# Swapping side chains on a minibinder for the toxin RelE

The target is the bacterial addiction module toxin RelE: MSWGEVELESEVDEWFDTLDQEDRETAAFHVDLLAERGVLLGEPYTRQLRGKLRDLRLHLHREVVRITCWVAPCRRIILLTAFHEQRMHESAEIERAWRAMQRCIVEAHTADEE

The starting design is a 75-residue minibinder: MKYEKELKEGKKELKKIVKSKFKKDPDVKEFLLRKVDEAKDLRSLLRVVRAEVNFAGGNSPEAKKLAKRIEKLLA

Modelled complex:
């Protein structure tokens, strides 16, 4: 009974593979909750960064990770990039995620969504 | 099962935290309360505790303390 589906871009998929079992389970559970309850995709549970680009903070055992995302048509939650919570250089990470979103949008116009 | 008492007490404690923290968001509150009820062991409950912390924006000191207690039991 999920609101939508989660799709991982390759960077996020690879990031998941770097986690130990406990952190991977924590991350997967949180992502599943987001898909299950669409209301969790808005403030304050995610934050708008720029246009449709949003992020969420994930508190893992030893670190805080920001996962950027956007909601694509047909209730698809696309996880774009992952980076460690930092005090500086946030703008570069937001720009990188923005470009990943734009590439995702272009690919979706020609993709096998059918 | 091992830790049945701790699970029962942990669920009670987490429910109080969720009810207090998400008082103004009944959809999230009810969703998290259901997840607490569904937890069948301390490991499952720990995942819900951590989800509460995440939905609280990291600002849930009581939930963080509960997580540490459960982690200690599971270590």
């Amino acid at each position: 009974m999920s609101w939508g589906e989660v799709e991982l871009e390759s960077e996020v998929d690879e990031w998941f593979d770097t986690l130990d079992q406990e952190d991977r389970e924590t991350a997967a559970f949180h992502v599943d909750l987001l898909a299950e309850r669409g209301v969790l995709l808005g403030e304050p549970y995610t934050r708008q960064l720029r246009g449709k680009l949003r992020d969420l903070r994930l508190h893992l055992h030893r670190e805080v990770v920001r996962i950027t995302c956007w909601v694509a048509p047909c209730r698809r939650i696309i996880l774009l990039t992952a980076f460690h919570e930092q005090r500086m250089h946030e703008s570069a990470e937001i720009e990188r995620a923005w470009r990943a979103m734009q590439r995702c949008i272009v690919e979706a116009h020609t993709a096998d969504e059918e | 099962m091992k830790y049945e008492k701790e699970l029962k007490e942990g669920k009670k404690e987490l429910k109080k935290i969720v009810k207090s923290k998400f008082k103004k968001d009944p959809d999230v509150k009810e969703f998290l309360l259901r997840k607490v009820d569904e937890a069948k062991d301390l490991r499952s409950l720990l995942r819900v505790v951590r989800a509460e912390v995440n939905f609280a924006g990291g600002n849930s000191p009581e939930a963080k303390k509960l997580a540490k207690r459960i982690e200690k039991l599971l270590a």

The site centers on a helical stretch of RelE, where hydrophobic F29 and L33 lie among acidic E22, E25, D32 and E36, with R37 at one end. RelE's H30 and H59 offer hydrogen bonds, and a loop presents its Y45. The binder meets this surface mainly with helices 2 and 3.

Every structure and binding outcome here is computed, and nothing has been measured. Each design makes a swap in the parent sequence, meaning the best one so far.

## 1. What does N54E do in helix 3?

N54E is predicted to diminish binding sharply. In the parent sequence, N54 rests against RelE's H30, L58 and H59 and hydrogen bonds to the H59 backbone. Glutamate is longer, charged and unable to donate a side-chain hydrogen bond. Any of these could matter, but the variant yields no reliable complex to inspect.

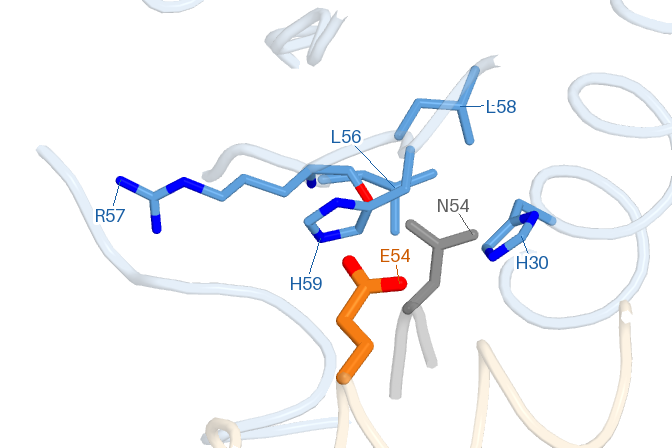
N54E, with the old side chain in gray, the new one in orange, and RelE's H30, L58 and H59 in blue. Throughout, dashed lines are the polar contacts of just the one model drawn; some don't hold up in repeat predictions, and the text doesn't count them.

## 2. How does K35L fare in helix 2?

This design is predicted to bind far worse. The binder's K35 lies against RelE's L33 and forms a salt bridge with its E36. Leucine offers hydrocarbon without the charge, so the lost pairing may be responsible, though the variant cannot be placed on RelE with confidence.

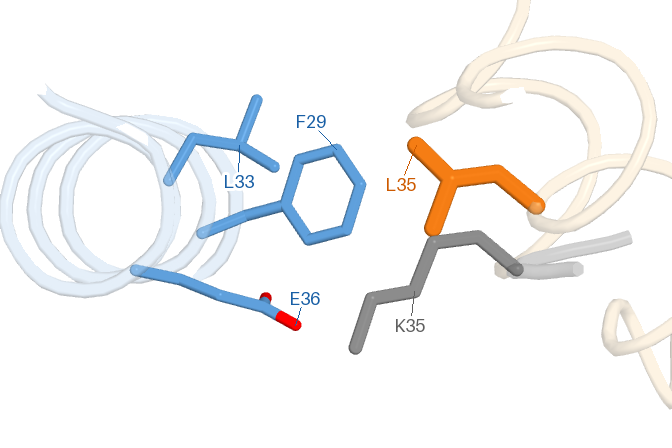
K35L beside RelE's F29, L33 and E36.

## 3. What happens with F55L in helix 3?

F55L is predicted to boost binding greatly. Phenylalanine contacts RelE's H30, L33, L40 and Y45, while leucine keeps just L33 and Y45. Some contacts elsewhere disappear, but the binder's F31 and L32 now reach RelE's F29. A smaller hydrophobic side chain may let helix 2 settle more comfortably. F55L joins the parent sequence.

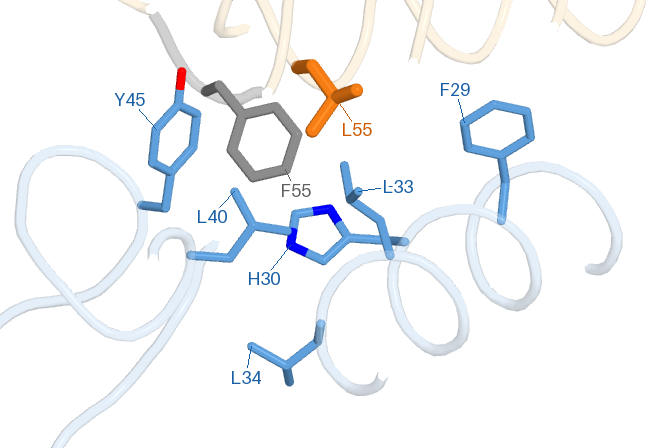
F55L among RelE's F29, H30, L33, L40 and Y45.

## 4. What does N54S change?

The swap is predicted to be beneficial. Serine preserves asparagine's hydrogen bonds to RelE's H30 and H59 backbone while giving up contact with its T26. Meanwhile, the binder's D27, F31 and V48 gain packing against RelE's R37, D32 and F29, respectively. Serine seems to do the same polar job in less space, and it is carried forward.

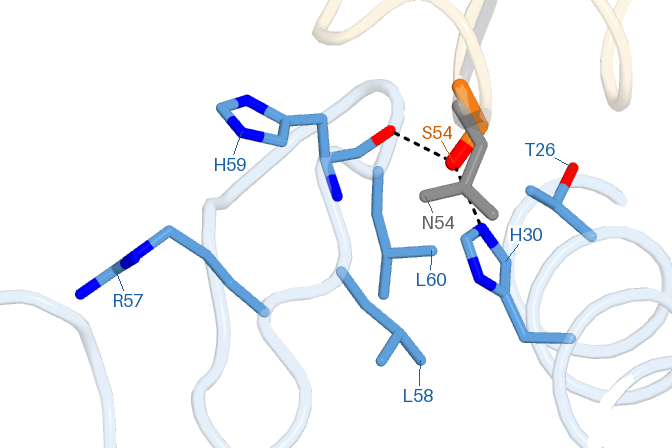
N54S near RelE's T26, H30 and H59.

## 5. Does M1P matter at the N-terminus?

M1P is predicted to be neutral. Neither methionine nor proline makes lasting contact with RelE from here, which probably explains the indifference. The parent sequence keeps M1.

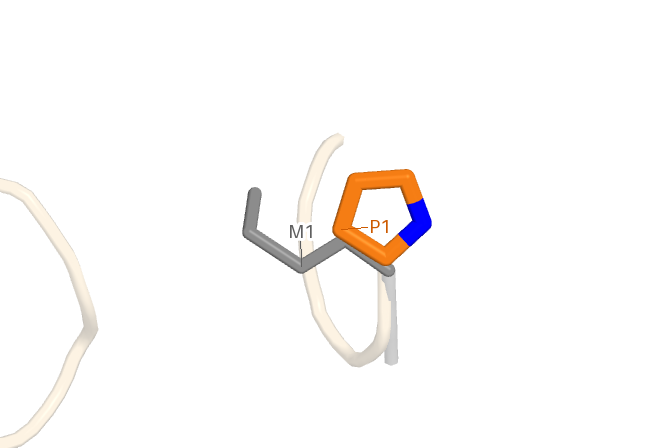
M1P, with no RelE residue close enough to draw.

## 6. How does S54E compare?

Binding is predicted to be much worse with S54E. Glutamate touches RelE's H30, L58 and H59 and hydrogen bonds to H59, but serine's hydrogen bond to H30 is gone. So is the salt bridge from the binder's D27 to RelE's R37. Tucking a larger, charged group into this spot may cost more than its new contacts repay.

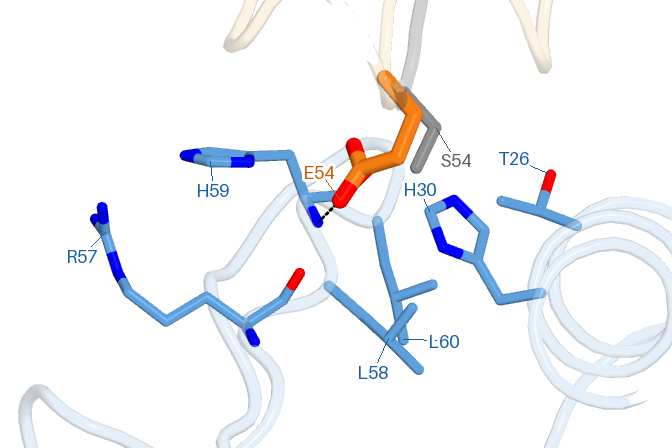
S54E alongside RelE's H30, L58 and H59.

## 7. What comes of V28W in helix 2?

V28W is predicted to be strongly deleterious. Valine sits against RelE's Y45, whereas tryptophan also reaches its R37, L40 and L41. The whole binder shifts, and its F31 loses RelE's F29 and D32. The large ring appears to win contacts for itself by displacing its neighbors.

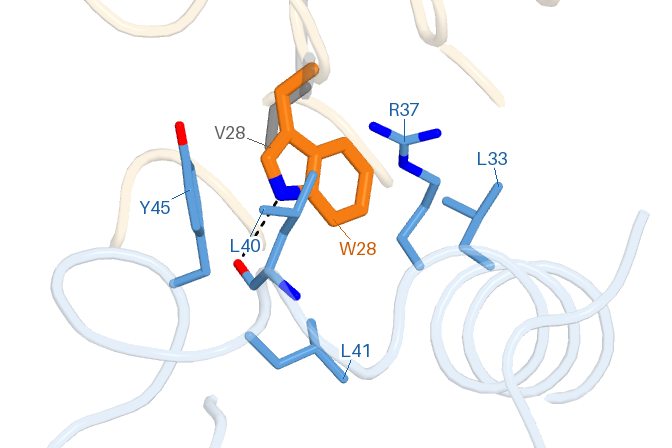
V28W near RelE's R37, L40, L41 and Y45, with the old binder overlaid on the new pose.

## 8. What is the effect of A51M in helix 3?

The design is predicted to bind worse. Both alanine and methionine contact RelE's F29, but with methionine present, the binder's V48 no longer does. The longer side chain may hold this part of the helix away from the ring.

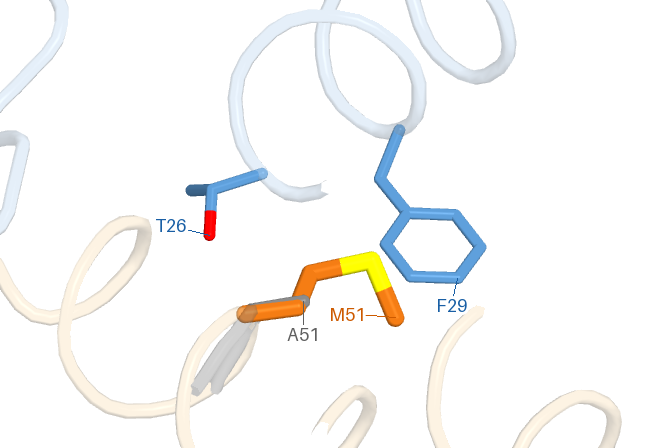
A51M next to RelE's T26 and F29.

## 9. How does G57N play out in the loop after helix 3?

G57N is predicted to diminish binding. Glycine only grazes RelE's H59, and asparagine merely brushes its R57 and H59. The binder even gains some packing elsewhere, so the contacts do not explain the result. The loop may need glycine's backbone freedom.

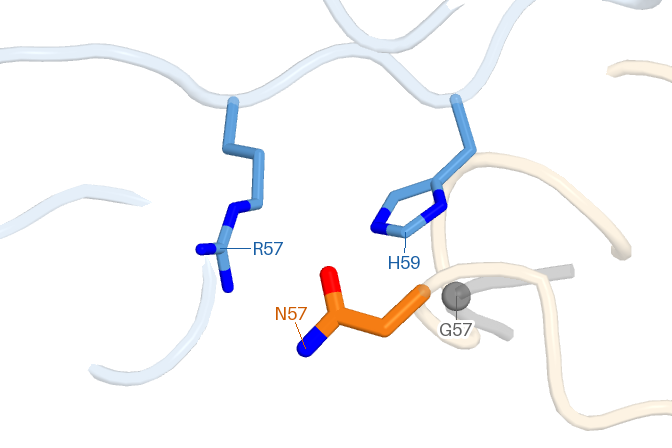
G57N with RelE's R57 and H59.

## 10. What follows from R34N in helix 2?

This swap is predicted to be deleterious. Arginine forms a salt bridge with RelE's E36, while the shorter, uncharged asparagine finds no consistent partner. Losing that attraction is the likely cost, despite added packing around the binder's S54.

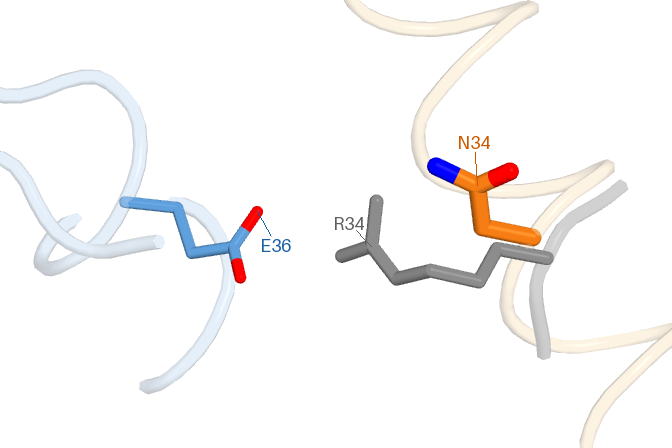
R34N and RelE's E36.

## 11. Where does S54F lead?

It leads to a design predicted to bind far worse. Phenylalanine has no hydroxyl to reproduce serine's hydrogen bonds with RelE's H30 and H59, and its ring needs much more room. No trustworthy pose emerges, so crowding and lost hydrogen bonds remain inferences.

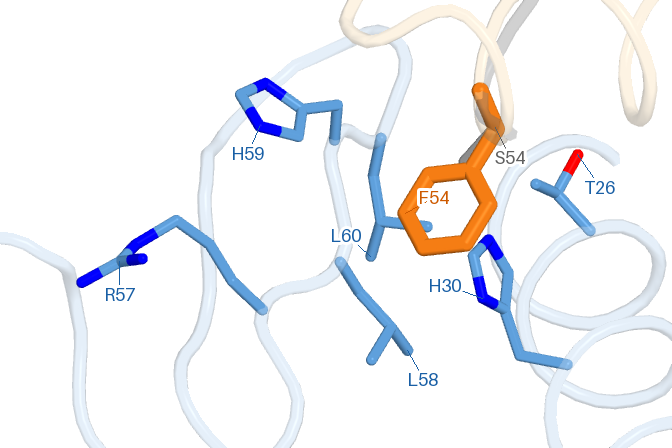
S54F overlaid on the earlier design's pose, near RelE's T26, H30 and H59.

## 12. What does D27E do in helix 2?

D27E is predicted to leave binding about the same. Both acids lie against RelE's R37 and form a salt bridge with it, suggesting that the pairing accommodates the extra length. D27 stays.

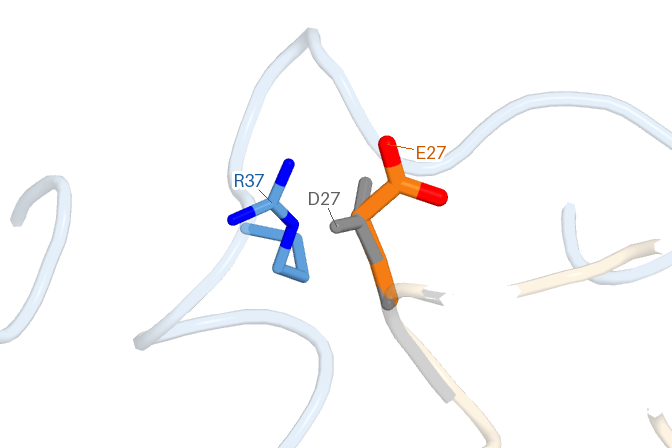
D27E beside RelE's R37.

## 13. How does D25Y fare in the loop before helix 2?

The change is predicted to be neutral. Aspartate touches RelE's Y45 and hydrogen bonds to it. Tyrosine drops that bond but lies against both P44 and Y45 of RelE. Broader packing may offset the lost polar contact, and the parent sequence is unchanged.

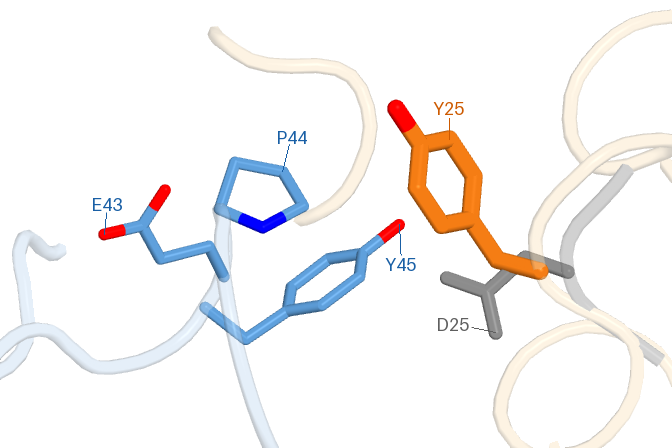
D25Y near RelE's E43, P44 and Y45.

## 14. What happens with R47A in helix 3?

R47A is predicted to boost binding. Alanine still touches RelE's E25 but gives up arginine's salt bridge to it. Elsewhere, the binder's V28 gains contact with RelE's L33, and S54 nestles against RelE's H30 and H59. Trimming the arginine may let the helix seat better, although the same gains accompany G57N and cannot be the whole explanation. R47A enters the parent sequence.

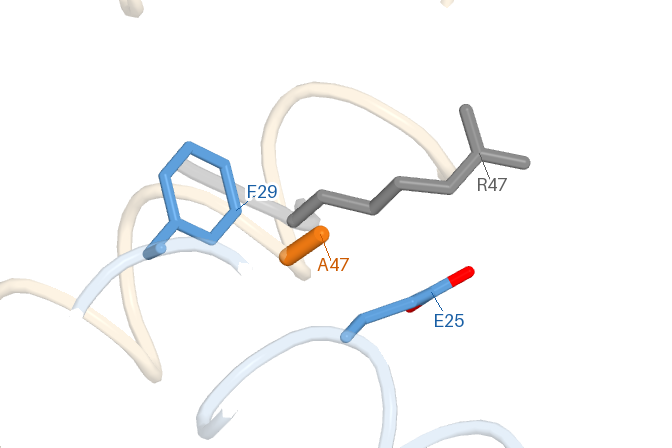
R47A alongside RelE's E25 and F29.

## 15. What does R50L change, one turn along?

Very little, as R50L is predicted to be neutral. Leucine keeps arginine's packing against RelE's E22 but loses the salt bridge, and the binder's E71 now sits near that like charge. These contacts suggest a penalty and do not explain its absence. R50 is retained.

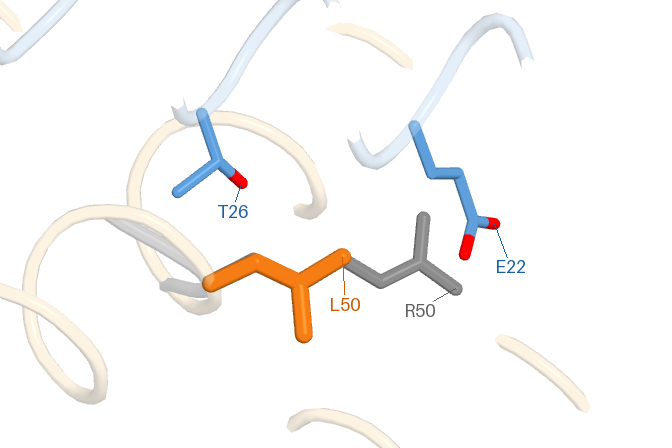
R50L next to RelE's E22 and T26.

## 16. How does V48L compare in helix 3?

V48L is predicted to bind about as well as the parent sequence. Either side chain meets RelE's F29, and with leucine the binder's L32 and L55 also reach the ring. There seems to be room for a slightly larger hydrophobic residue but no clear reward, so V48 remains.

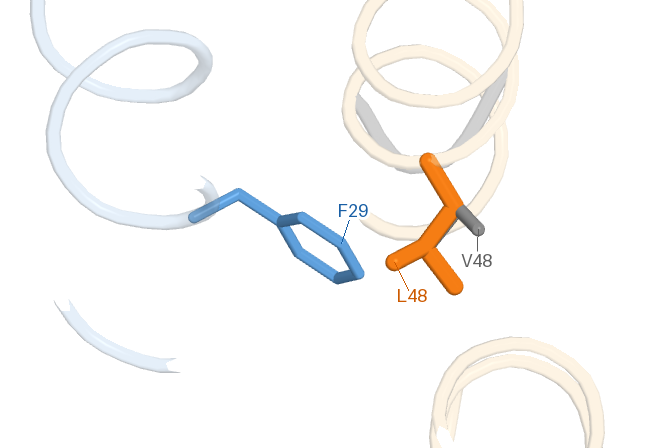
V48L with RelE's F29.

## 17. What is the effect of D27N?

D27N is predicted to be neutral. Asparagine stays against RelE's R37 without aspartate's salt bridge, while the binder's V28 and L55 lose contact with RelE's L33 and Y45, respectively. The charge pair may be worth little, as is common where water competes for both partners. The swap is not kept.

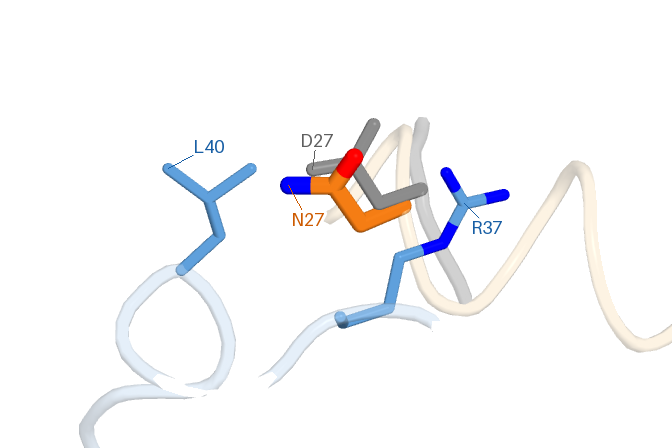
D27N near RelE's R37 and L40.

## 18. What comes of D27A?

Binding is predicted to be essentially unchanged. Alanine still touches RelE's R37, though the salt bridge goes and the binder's F31 loses RelE's E36. Neither aspartate's charge nor its polarity appears essential here. The parent sequence stands.

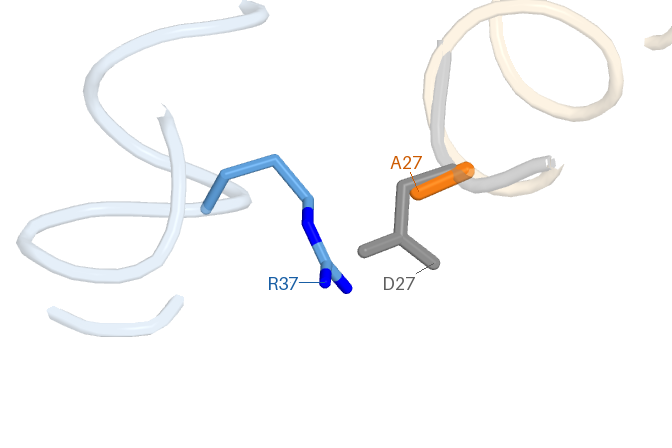
D27A beside RelE's R37.

## 19. What does D27E do with R47A in place?

D27E is again predicted to be neutral. Glutamate preserves both the packing and the salt bridge with RelE's R37, consistent with a position that tolerates several side chains. It is not carried forward.

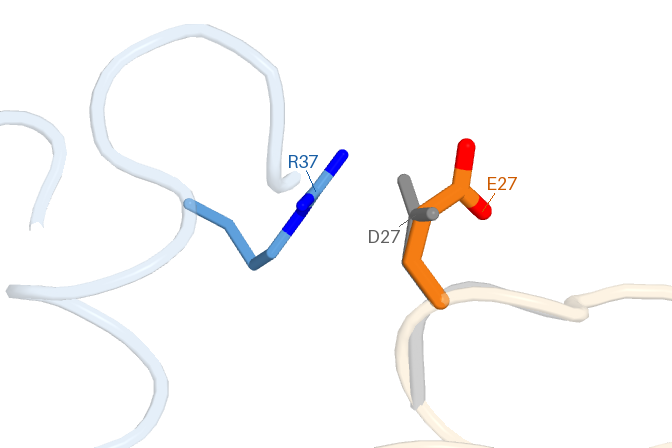
D27E shown with RelE's R37.

## What does RelE want from a binder?

The best design combines R47A, N54S and F55L and is predicted to bind far better than the start, in a confidently modelled complex: MKYEKELKEGKKELKKIVKSKFKKDPDVKEFLLRKVDEAKDLRSLLAVVRAEVSLAGGNSPEAKKLAKRIEKLLA

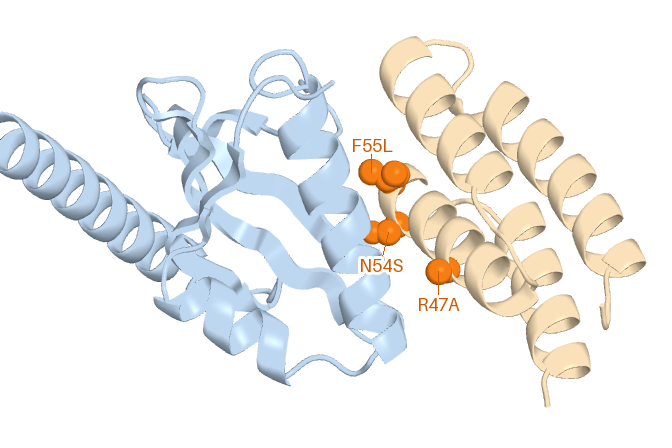
The final complex, with RelE in pale blue, the binder in pale orange, and the R47A, N54S and F55L side chains as orange spheres.

The predictions favor a closely fitting hydrophobic face over RelE's F29, L33 and Y45, supplied by the binder's V28, F31, V48, A51 and L55, with its F22 also meeting Y45. Size matters on this face. Leucine is preferred to phenylalanine at 55, valine to tryptophan at 28, and alanine to methionine at 51, while 48 accepts valine or leucine.

Beside RelE's H30 and H59, they favor a small hydrogen-bonding residue at binder position 54. Serine does best of those tried, and glutamate and phenylalanine are strongly disfavored. Glycine is preferred to asparagine at binder position 57, where its backbone hydrogen bonds to RelE's H59 in the final model.

Salt bridges differ in their predicted value. The binder's R34, facing RelE's E36, is worth keeping, as is its K35, at least against leucine in the starting design. The charges at binder positions 27 and 50 each appear dispensable, and alanine is favored over arginine at 47. Overall, the predictions favor compact side chains where the binder meets RelE closely, and argue against adding bulk at 28, 51 or 54 or removing the positive charges at 34 and 35.